# Substitutions in a nanobody against ribosomal protein uL24

The target is large ribosomal subunit protein uL24 from Thermoanaerobacter pseudethanolicus.

Target sequence: MAQNKLHVKKGDMVVVISGKDKGKKGKVLQAFPKEGKVIVEGVNIVTKHRKATSPQKPGGIIHQEAPIYSSKVMLYCENCGRGVRYGVKVLENGEKIRYCKRCNETL

Starting nanobody, numbered sequentially: QVQLVETGGGLVQPGGSLRLSCTASGFTVSNYLMTWYRQAPGKQRELVAVIAARSGKTNYTDSVRGRFTISRDNTKNMVYLQMNSLKPEDTAVYYCNVDIYDSWGQGTQVTVSS

Predicted structure:
Amino acid sequence: MAQNKLHVKKGDMVVVISGKDKGKKGKVLQAFPKEGKVIVEGVNIVTKHRKATSPQKPGGIIHQEAPIYSSKVMLYCENCGRGVRYGVKVLENGEKIRYCKRCNETL
Amino acid sequence: QVQLVETGGGLVQPGGSLRLSCTASGFTVSNYLMTWYRQAPGKQRELVAVIAARSGKTNYTDSVRGRFTISRDNTKNMVYLQMNSLKPEDTAVYYCNVDIYDSWGQGTQVTVSS
Repeated sequence: MAQNKLHVKKGDMVVVISGKDKGKKGKVLQAFPKEGKVIVEGVNIVTKHRKATSPQKPGGIIHQEAPIYSSKVMLYCENCGRGVRYGVKVLENGEKIRYCKRCNETL
Repeated sequence: QVQLVETGGGLVQPGGSLRLSCTASGFTVSNYLMTWYRQAPGKQRELVAVIAARSGKTNYTDSVRGRFTISRDNTKNMVYLQMNSLKPEDTAVYYCNVDIYDSWGQGTQVTVSS
């Protein structure tokens, strides 16, 4: 079942809260709301073997971030130095102000 | 016991200014997200301004940005809303709020009329 809205978005600083990358921080590079997944900088690095496709691209080993479930990350609060839950205040124009529920700073 | 008391409302001509005060007791205002809301007759209560806990960063709804300023005095445990260049559209009851305790004051009436 695809999610239409994730608790984090592209550009957010997040921390991994479970799995092999637990404790790693990184910026969300891309979000996939339908799949409930995100790509996070420096997280879930996979090794791919690239076949040669032309003389200019002889192939080799590449490393890149692969998607992880968004449930494995929390928004990172710089003031608290950890992943946090956040609250939202909605302005008349629909703009949302996120704030840290631990220290009440805006995020 | 958490209490919020709003004062400073009144009748003012368009273009005028008012300063609203929110006196807080039972908690320290600098530890919480403090907000001002307003409610005009027949309308839903709407967010006006926000001040973050420690940093004091502020944010405003577009209709008041550049005219209203939220601030606080941590030594008096008070939050303020300075309202300049008032318009008839600003007529409402204004409320101070602390989100964590879901606490509301009685509000203070602001009326902008020629």

All structures and outcomes here are computed predictions, not measurements.

## Y32F/L33D/S55N/D99G

Would the Y32F/L33D/S55N/D99G variant be a stronger or a weaker candidate for binding the target?

Prediction: Weaker, it seems, with no reliable placement. In the parent sequence, CDR1's L33 rests against target K89 and Y99, CDR3's D99 forms a salt bridge with that lysine, and CDR2's S55 hydrogen-bonds to target E105. Disturbing them together may remove too much support.

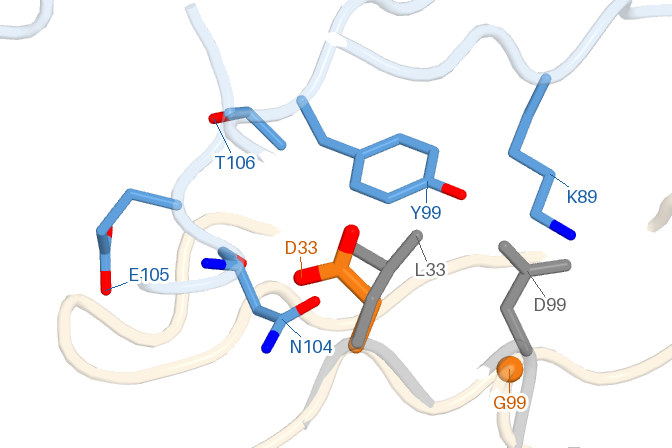
L33D and D99G overlaid on the parent pose near target K89 and Y99, with old side chains gray, new ones orange and target residues blue. Throughout, dashed lines are the polar contacts of just the one model drawn; some don't hold up in repeat predictions, and the text doesn't count them.

## L33A/A53G/R54I/K57R

Would you expect L33A/A53G/R54I/K57R to help this binder engage the target?

Prediction: No, it should hinder engagement, and the pose becomes uncertain. Alanine shortens the side chain facing target K89 and Y99, while glycine may loosen CDR2 where A53 makes a backbone hydrogen bond with target N104.

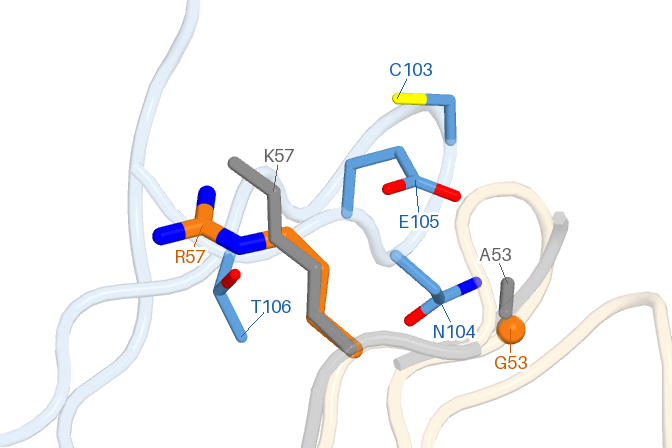
K57R and A53G overlaid on the parent pose near target N104 and T106.

## Y32N/A53T

Suppose Y32N/A53T were introduced into the binder. What would happen to its binding?

Prediction: It would probably weaken, with no dependable pose. The binder's Y32 only grazes target N104, but A53 fits against it, so a branched threonine may crowd that spot.

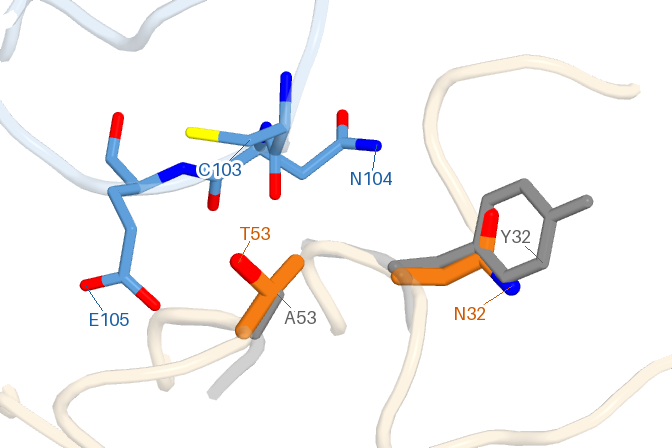
A53T and Y32N overlaid on the parent pose near target N104.

## L33N/R54H/N59R/N97Y

Will the target be bound less tightly after L33N/R54H/N59R/N97Y?

Prediction: Yes, less tightly, and the placement is unresolved. Polar asparagine may be a poor replacement for L33, and arginine may be too long where CDR2's N59 meets target I97.

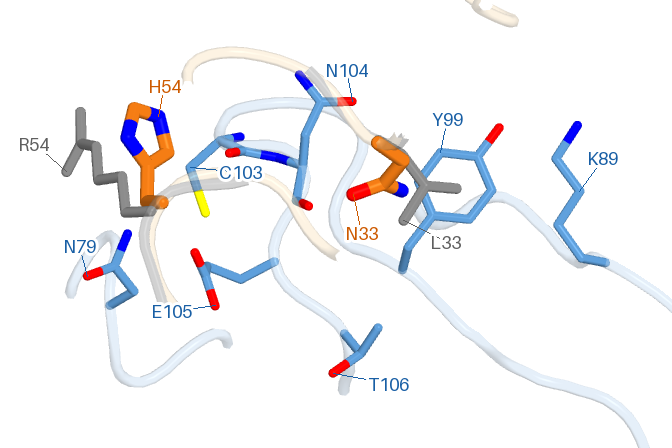
L33N and R54H overlaid on the parent pose near target K89, Y99 and E105.

## L33N/V50I

Would L33N/V50I hurt how this binder sticks to the target?

Prediction: Yes, it's predicted to hurt, leaving no credible pose. CDR2's V50 only brushes target I97 and changes conservatively, so the loss of leucine's nonpolar surface is the likelier cause.

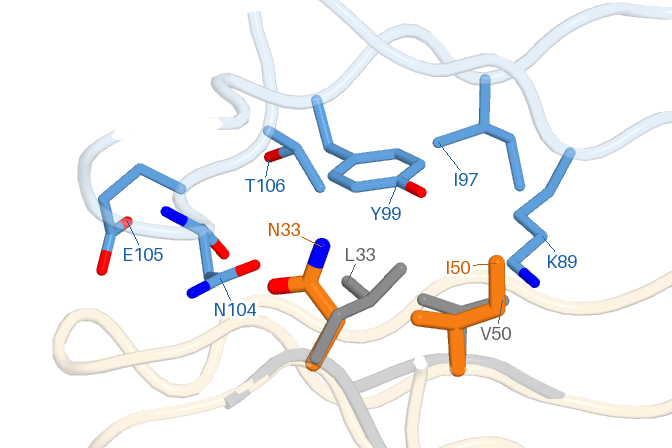
L33N and V50I overlaid on the parent pose near target K89, I97 and Y99.

## S55D/N59S

Would the S55D/N59S variant be a stronger or a weaker binder?

Prediction: Weaker, it seems, and its position is uncertain. Aspartate puts a negative charge where S55 hydrogen-bonds to target E105, inviting repulsion, while serine at 59 may fall short of target I97.

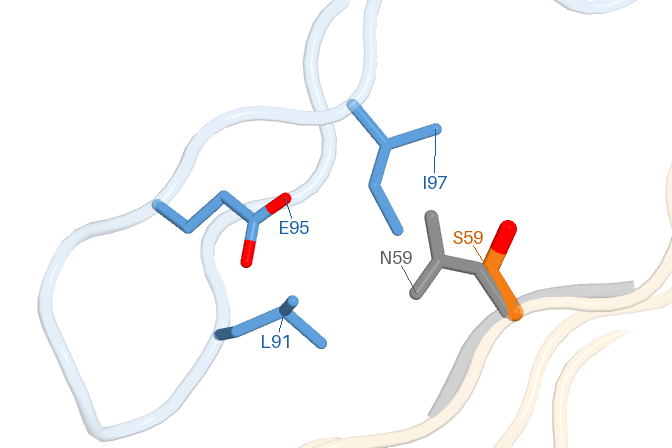
N59S overlaid on the parent pose near target I97.

## Y32F/R54I

Would you expect Y32F/R54I to help this binder engage the target?

Prediction: Yes, it should help. I54 keeps arginine's backbone hydrogen bond to target E105 and adds packing against N79, C103 and E105, suggesting that a compact nonpolar group suits this spot. F32 settles against target N104, and the binder's backbone bond to N104 shifts from N31 to L33. This candidate becomes the parent sequence.

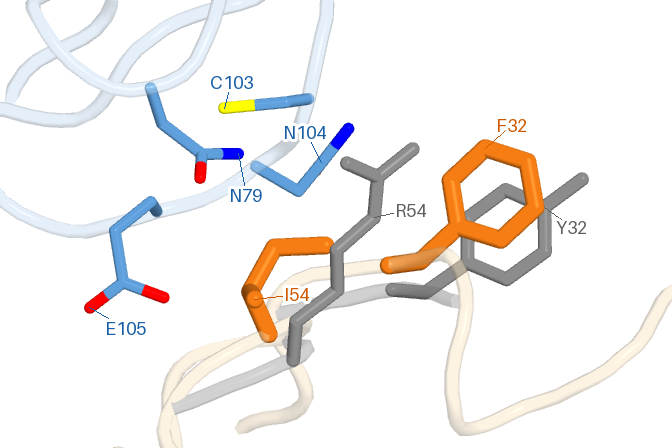
R54I and Y32F with target N79, C103, N104 and E105.

## T35M/N59H

Suppose T35M/N59H were introduced. What would happen to binding?

Prediction: It would likely improve. CDR1's longer M35 lies against target K89, which threonine only skimmed. H59 keeps the contact with target I97, and its polar ring also reaches and hydrogen-bonds to T106. In the framework, R38 gains a salt bridge with target E92 as T61 loses a hydrogen bond to it. Both substitutions carry forward.

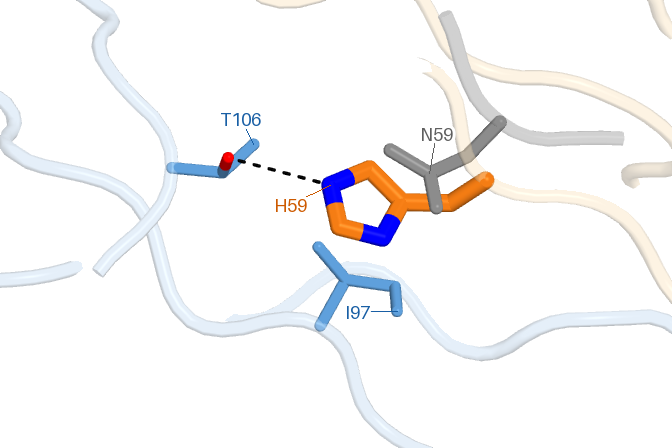
N59H with target I97 and T106.

## N31L/A52L

Will the target be bound less tightly after N31L/A52L?

Prediction: Yes, much less tightly, with no trustworthy pose. The binder's N31 is peripheral, but A52 nestles against target E105 and T106, where leucine probably lacks room.

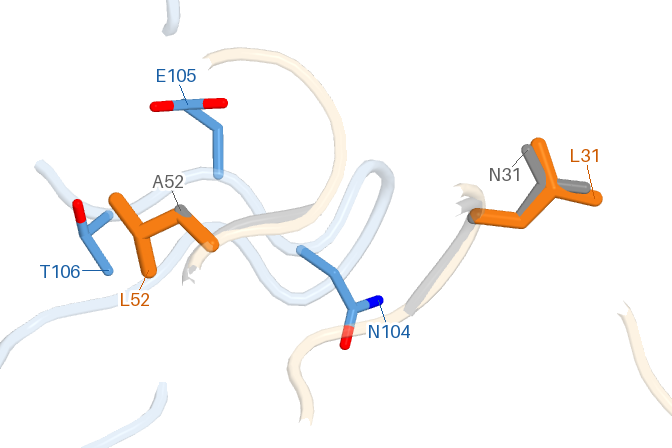
A52L and N31L overlaid on the parent pose near target N104, E105 and T106.

## N31D/D99S

Would N31D/D99S hurt how this binder sticks to the target?

Prediction: No, likely no real effect. The binder's S99 gives up the salt bridge with target K89 and the hydrogen bond to target Y99, instead touching that tyrosine and bonding to N104. D31 stays peripheral, and L33 loses its hold on N104. These changes may offset one another, and the parent sequence stays.

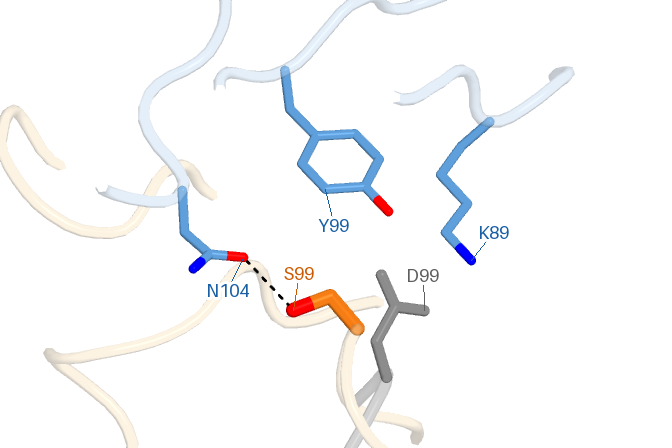
D99S with target K89, Y99 and N104.

## N31S/F32Y/D99S/Y101S

Would the N31S/F32Y/D99S/Y101S variant be a stronger or a weaker candidate for binding?

Prediction: Stronger, it seems. Y32 rests against target N104, which F32 only grazes in the current parent. S99 makes the same exchange as before, but now L33 keeps its backbone bond to N104. S31 remains marginal and S101 makes no lasting contact. No single substitution can be credited, and all four enter the parent sequence.

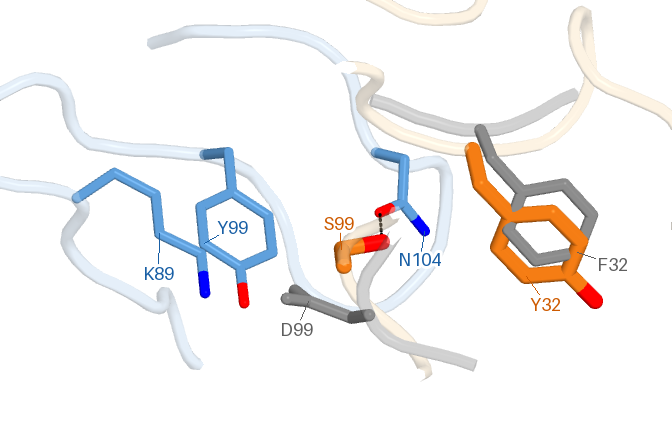
D99S and F32Y with target K89, Y99 and N104.

## L33A/H59N

Would you expect L33A/H59N to help this binder engage the target?

Prediction: No, it should hinder engagement severely, and no convincing pose remains. Both side chains shrink, probably weakening the grip on target K89 and Y99 and on T106 at once.

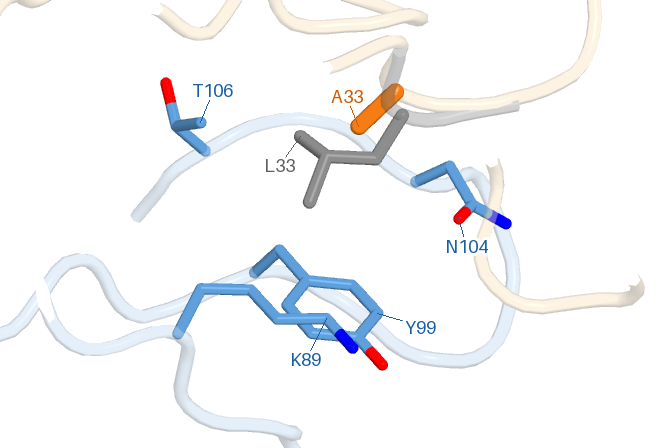
L33A overlaid on the parent pose near target K89 and Y99.

## Y32N/L33P

Suppose Y32N/L33P were introduced. What would happen to binding?

Prediction: It would probably weaken greatly, with the placement unresolved. Proline lacks leucine's reach and cannot donate a backbone hydrogen bond, which may cost the link to target N104. Asparagine also removes the ring resting on that residue.

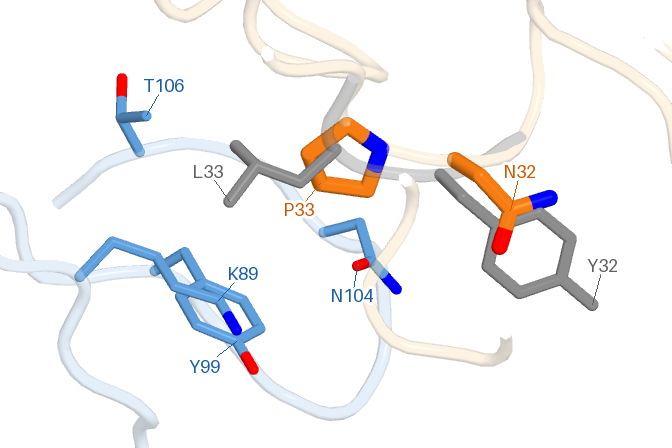
L33P and Y32N overlaid on the parent pose near target K89, Y99 and N104.

## Y32H/I54Y/S55N/S99N

Will the target be bound less tightly after Y32H/I54Y/S55N/S99N?

Prediction: No, about equally tightly. H32 and Y54 make lighter contact than their predecessors, but N55 still hydrogen-bonds to target E105 and N99 to target N104. The backbone bond to N104 moves from L33 to S31. These retained polar links may explain the tolerance, and the parent sequence stays.

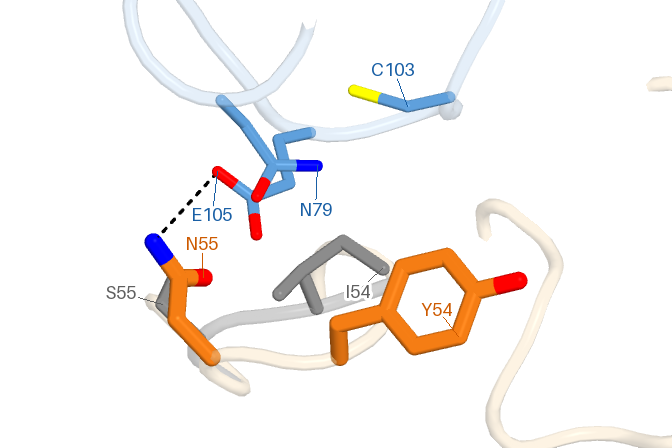
I54Y and S55N with target N79, C103 and E105.

## A53G/H59N

Would A53G/H59N hurt how this binder sticks to the target?

Prediction: Yes, it's predicted to hurt. G53 keeps the backbone bond with target N104 but loses alanine's packing, and N59 touches target I97 without reaching T106. The binder's L33 also slips from K89, and A52 from T106, suggesting a looser fit overall.

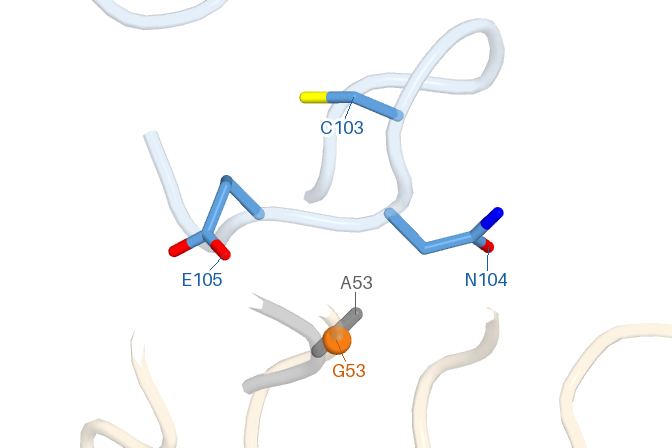
A53G with target C103, N104 and E105.

## V29I/L33F/K57R/S99D

Would the V29I/L33F/K57R/S99D variant be a stronger or a weaker binder?

Prediction: Much weaker, it seems, without a reliable pose. The binder's V29 and K57 contribute little contact, and earlier parents accommodate D99. That points to phenylalanine fitting poorly against target K89 and Y99, though it is not tested alone.

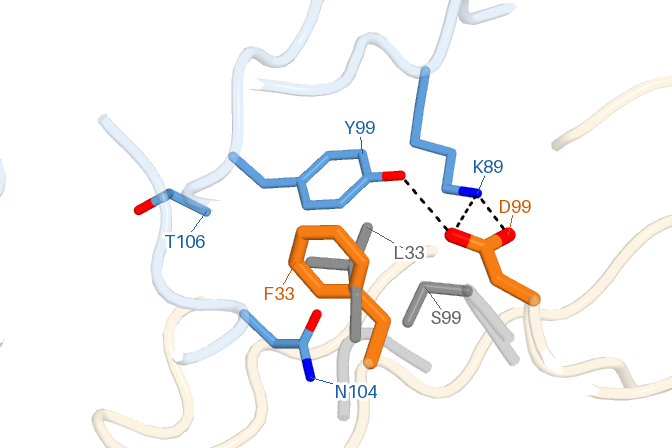
L33F and S99D with target K89, Y99 and N104.

## S31E/Y32N

Would you expect S31E/Y32N to help this binder engage the target?

Prediction: No, engagement seems unaffected. E31 gains a backbone hydrogen bond to target N104, while N32 only brushes it and L33 and S99 lose their bonds to it. The contacts do not fully explain this tolerance, but it suggests that Y32N is not the main problem in earlier candidates. The parent sequence stays.

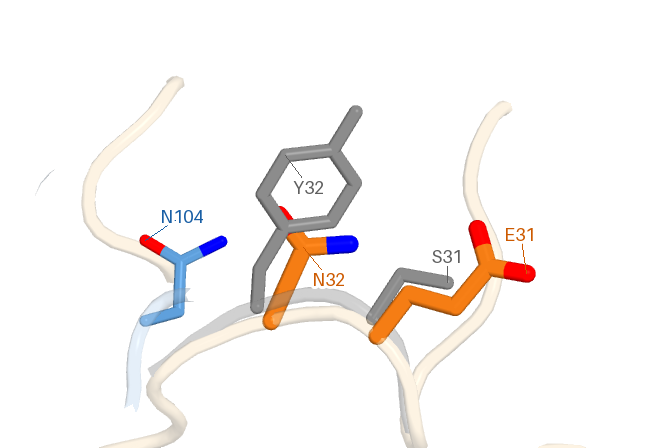
S31E and Y32N with target N104.

## A52S/A53L/I54M/S99N

Suppose A52S/A53L/I54M/S99N were introduced. What would happen to binding?

Prediction: It would probably weaken sharply. S52 gains a hydrogen bond to target E105, but L53 loses the backbone pairing with N104, and M54 lacks isoleucine's packing. The binder's L33 and H59 lose their hydrogen bonds too. Leucine's bulk may push CDR2 out of register with the target loop.

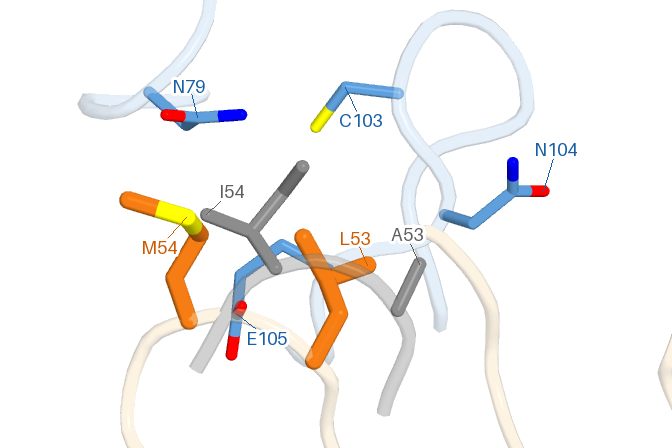
I54M and A53L with target N79, C103, N104 and E105.

## What this target wants from a binder

The best design carries N31S/T35M/R54I/N59H/D99S/Y101S. It is predicted to bind far better than the start, with moderate confidence in the modelled interface.

Final sequence: QVQLVETGGGLVQPGGSLRLSCTASGFTVSSYLMMWYRQAPGKQRELVAVIAAISGKTHYTDSVRGRFTISRDNTKNMVYLQMNSLKPEDTAVYYCNVSISDSWGQGTQVTVSS

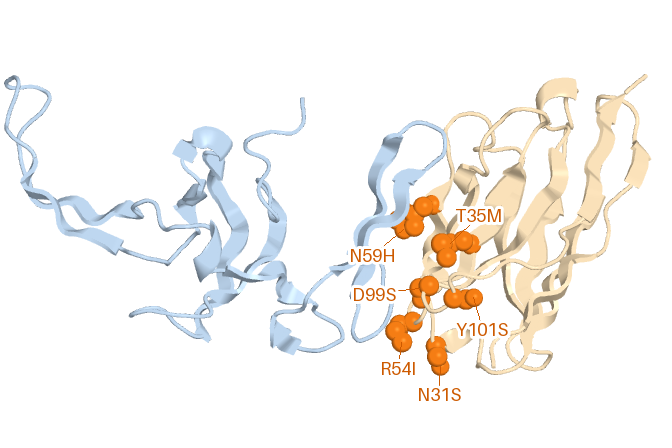
The final complex, with the target pale blue, the binder pale orange and side chains that differ from the start as orange spheres.

The predictions favor nonpolar L33 and M35 against the target strand residue K89, with L33 also meeting target Y99. Along the target's C103–T106 loop, they favor small alanines at binder positions 52 and 53, with A53 pairing backbone to backbone with N104. Neutral hydrogen-bonding side chains suit positions 55 and 99, and histidine at 59 spans target I97 and T106. Isoleucine packs best at 54, though tyrosine is tolerated, and positions 31 and 32 accept several residues. The framework adds L47 against target K89–L91 and salt bridges from R38 and R65 to target E92 and E95.

The predictions argue against replacing L33 or A53, putting bulk at 52, placing an acid at 55 or shortening H59. Because every candidate combines substitutions, these preferences remain inferences.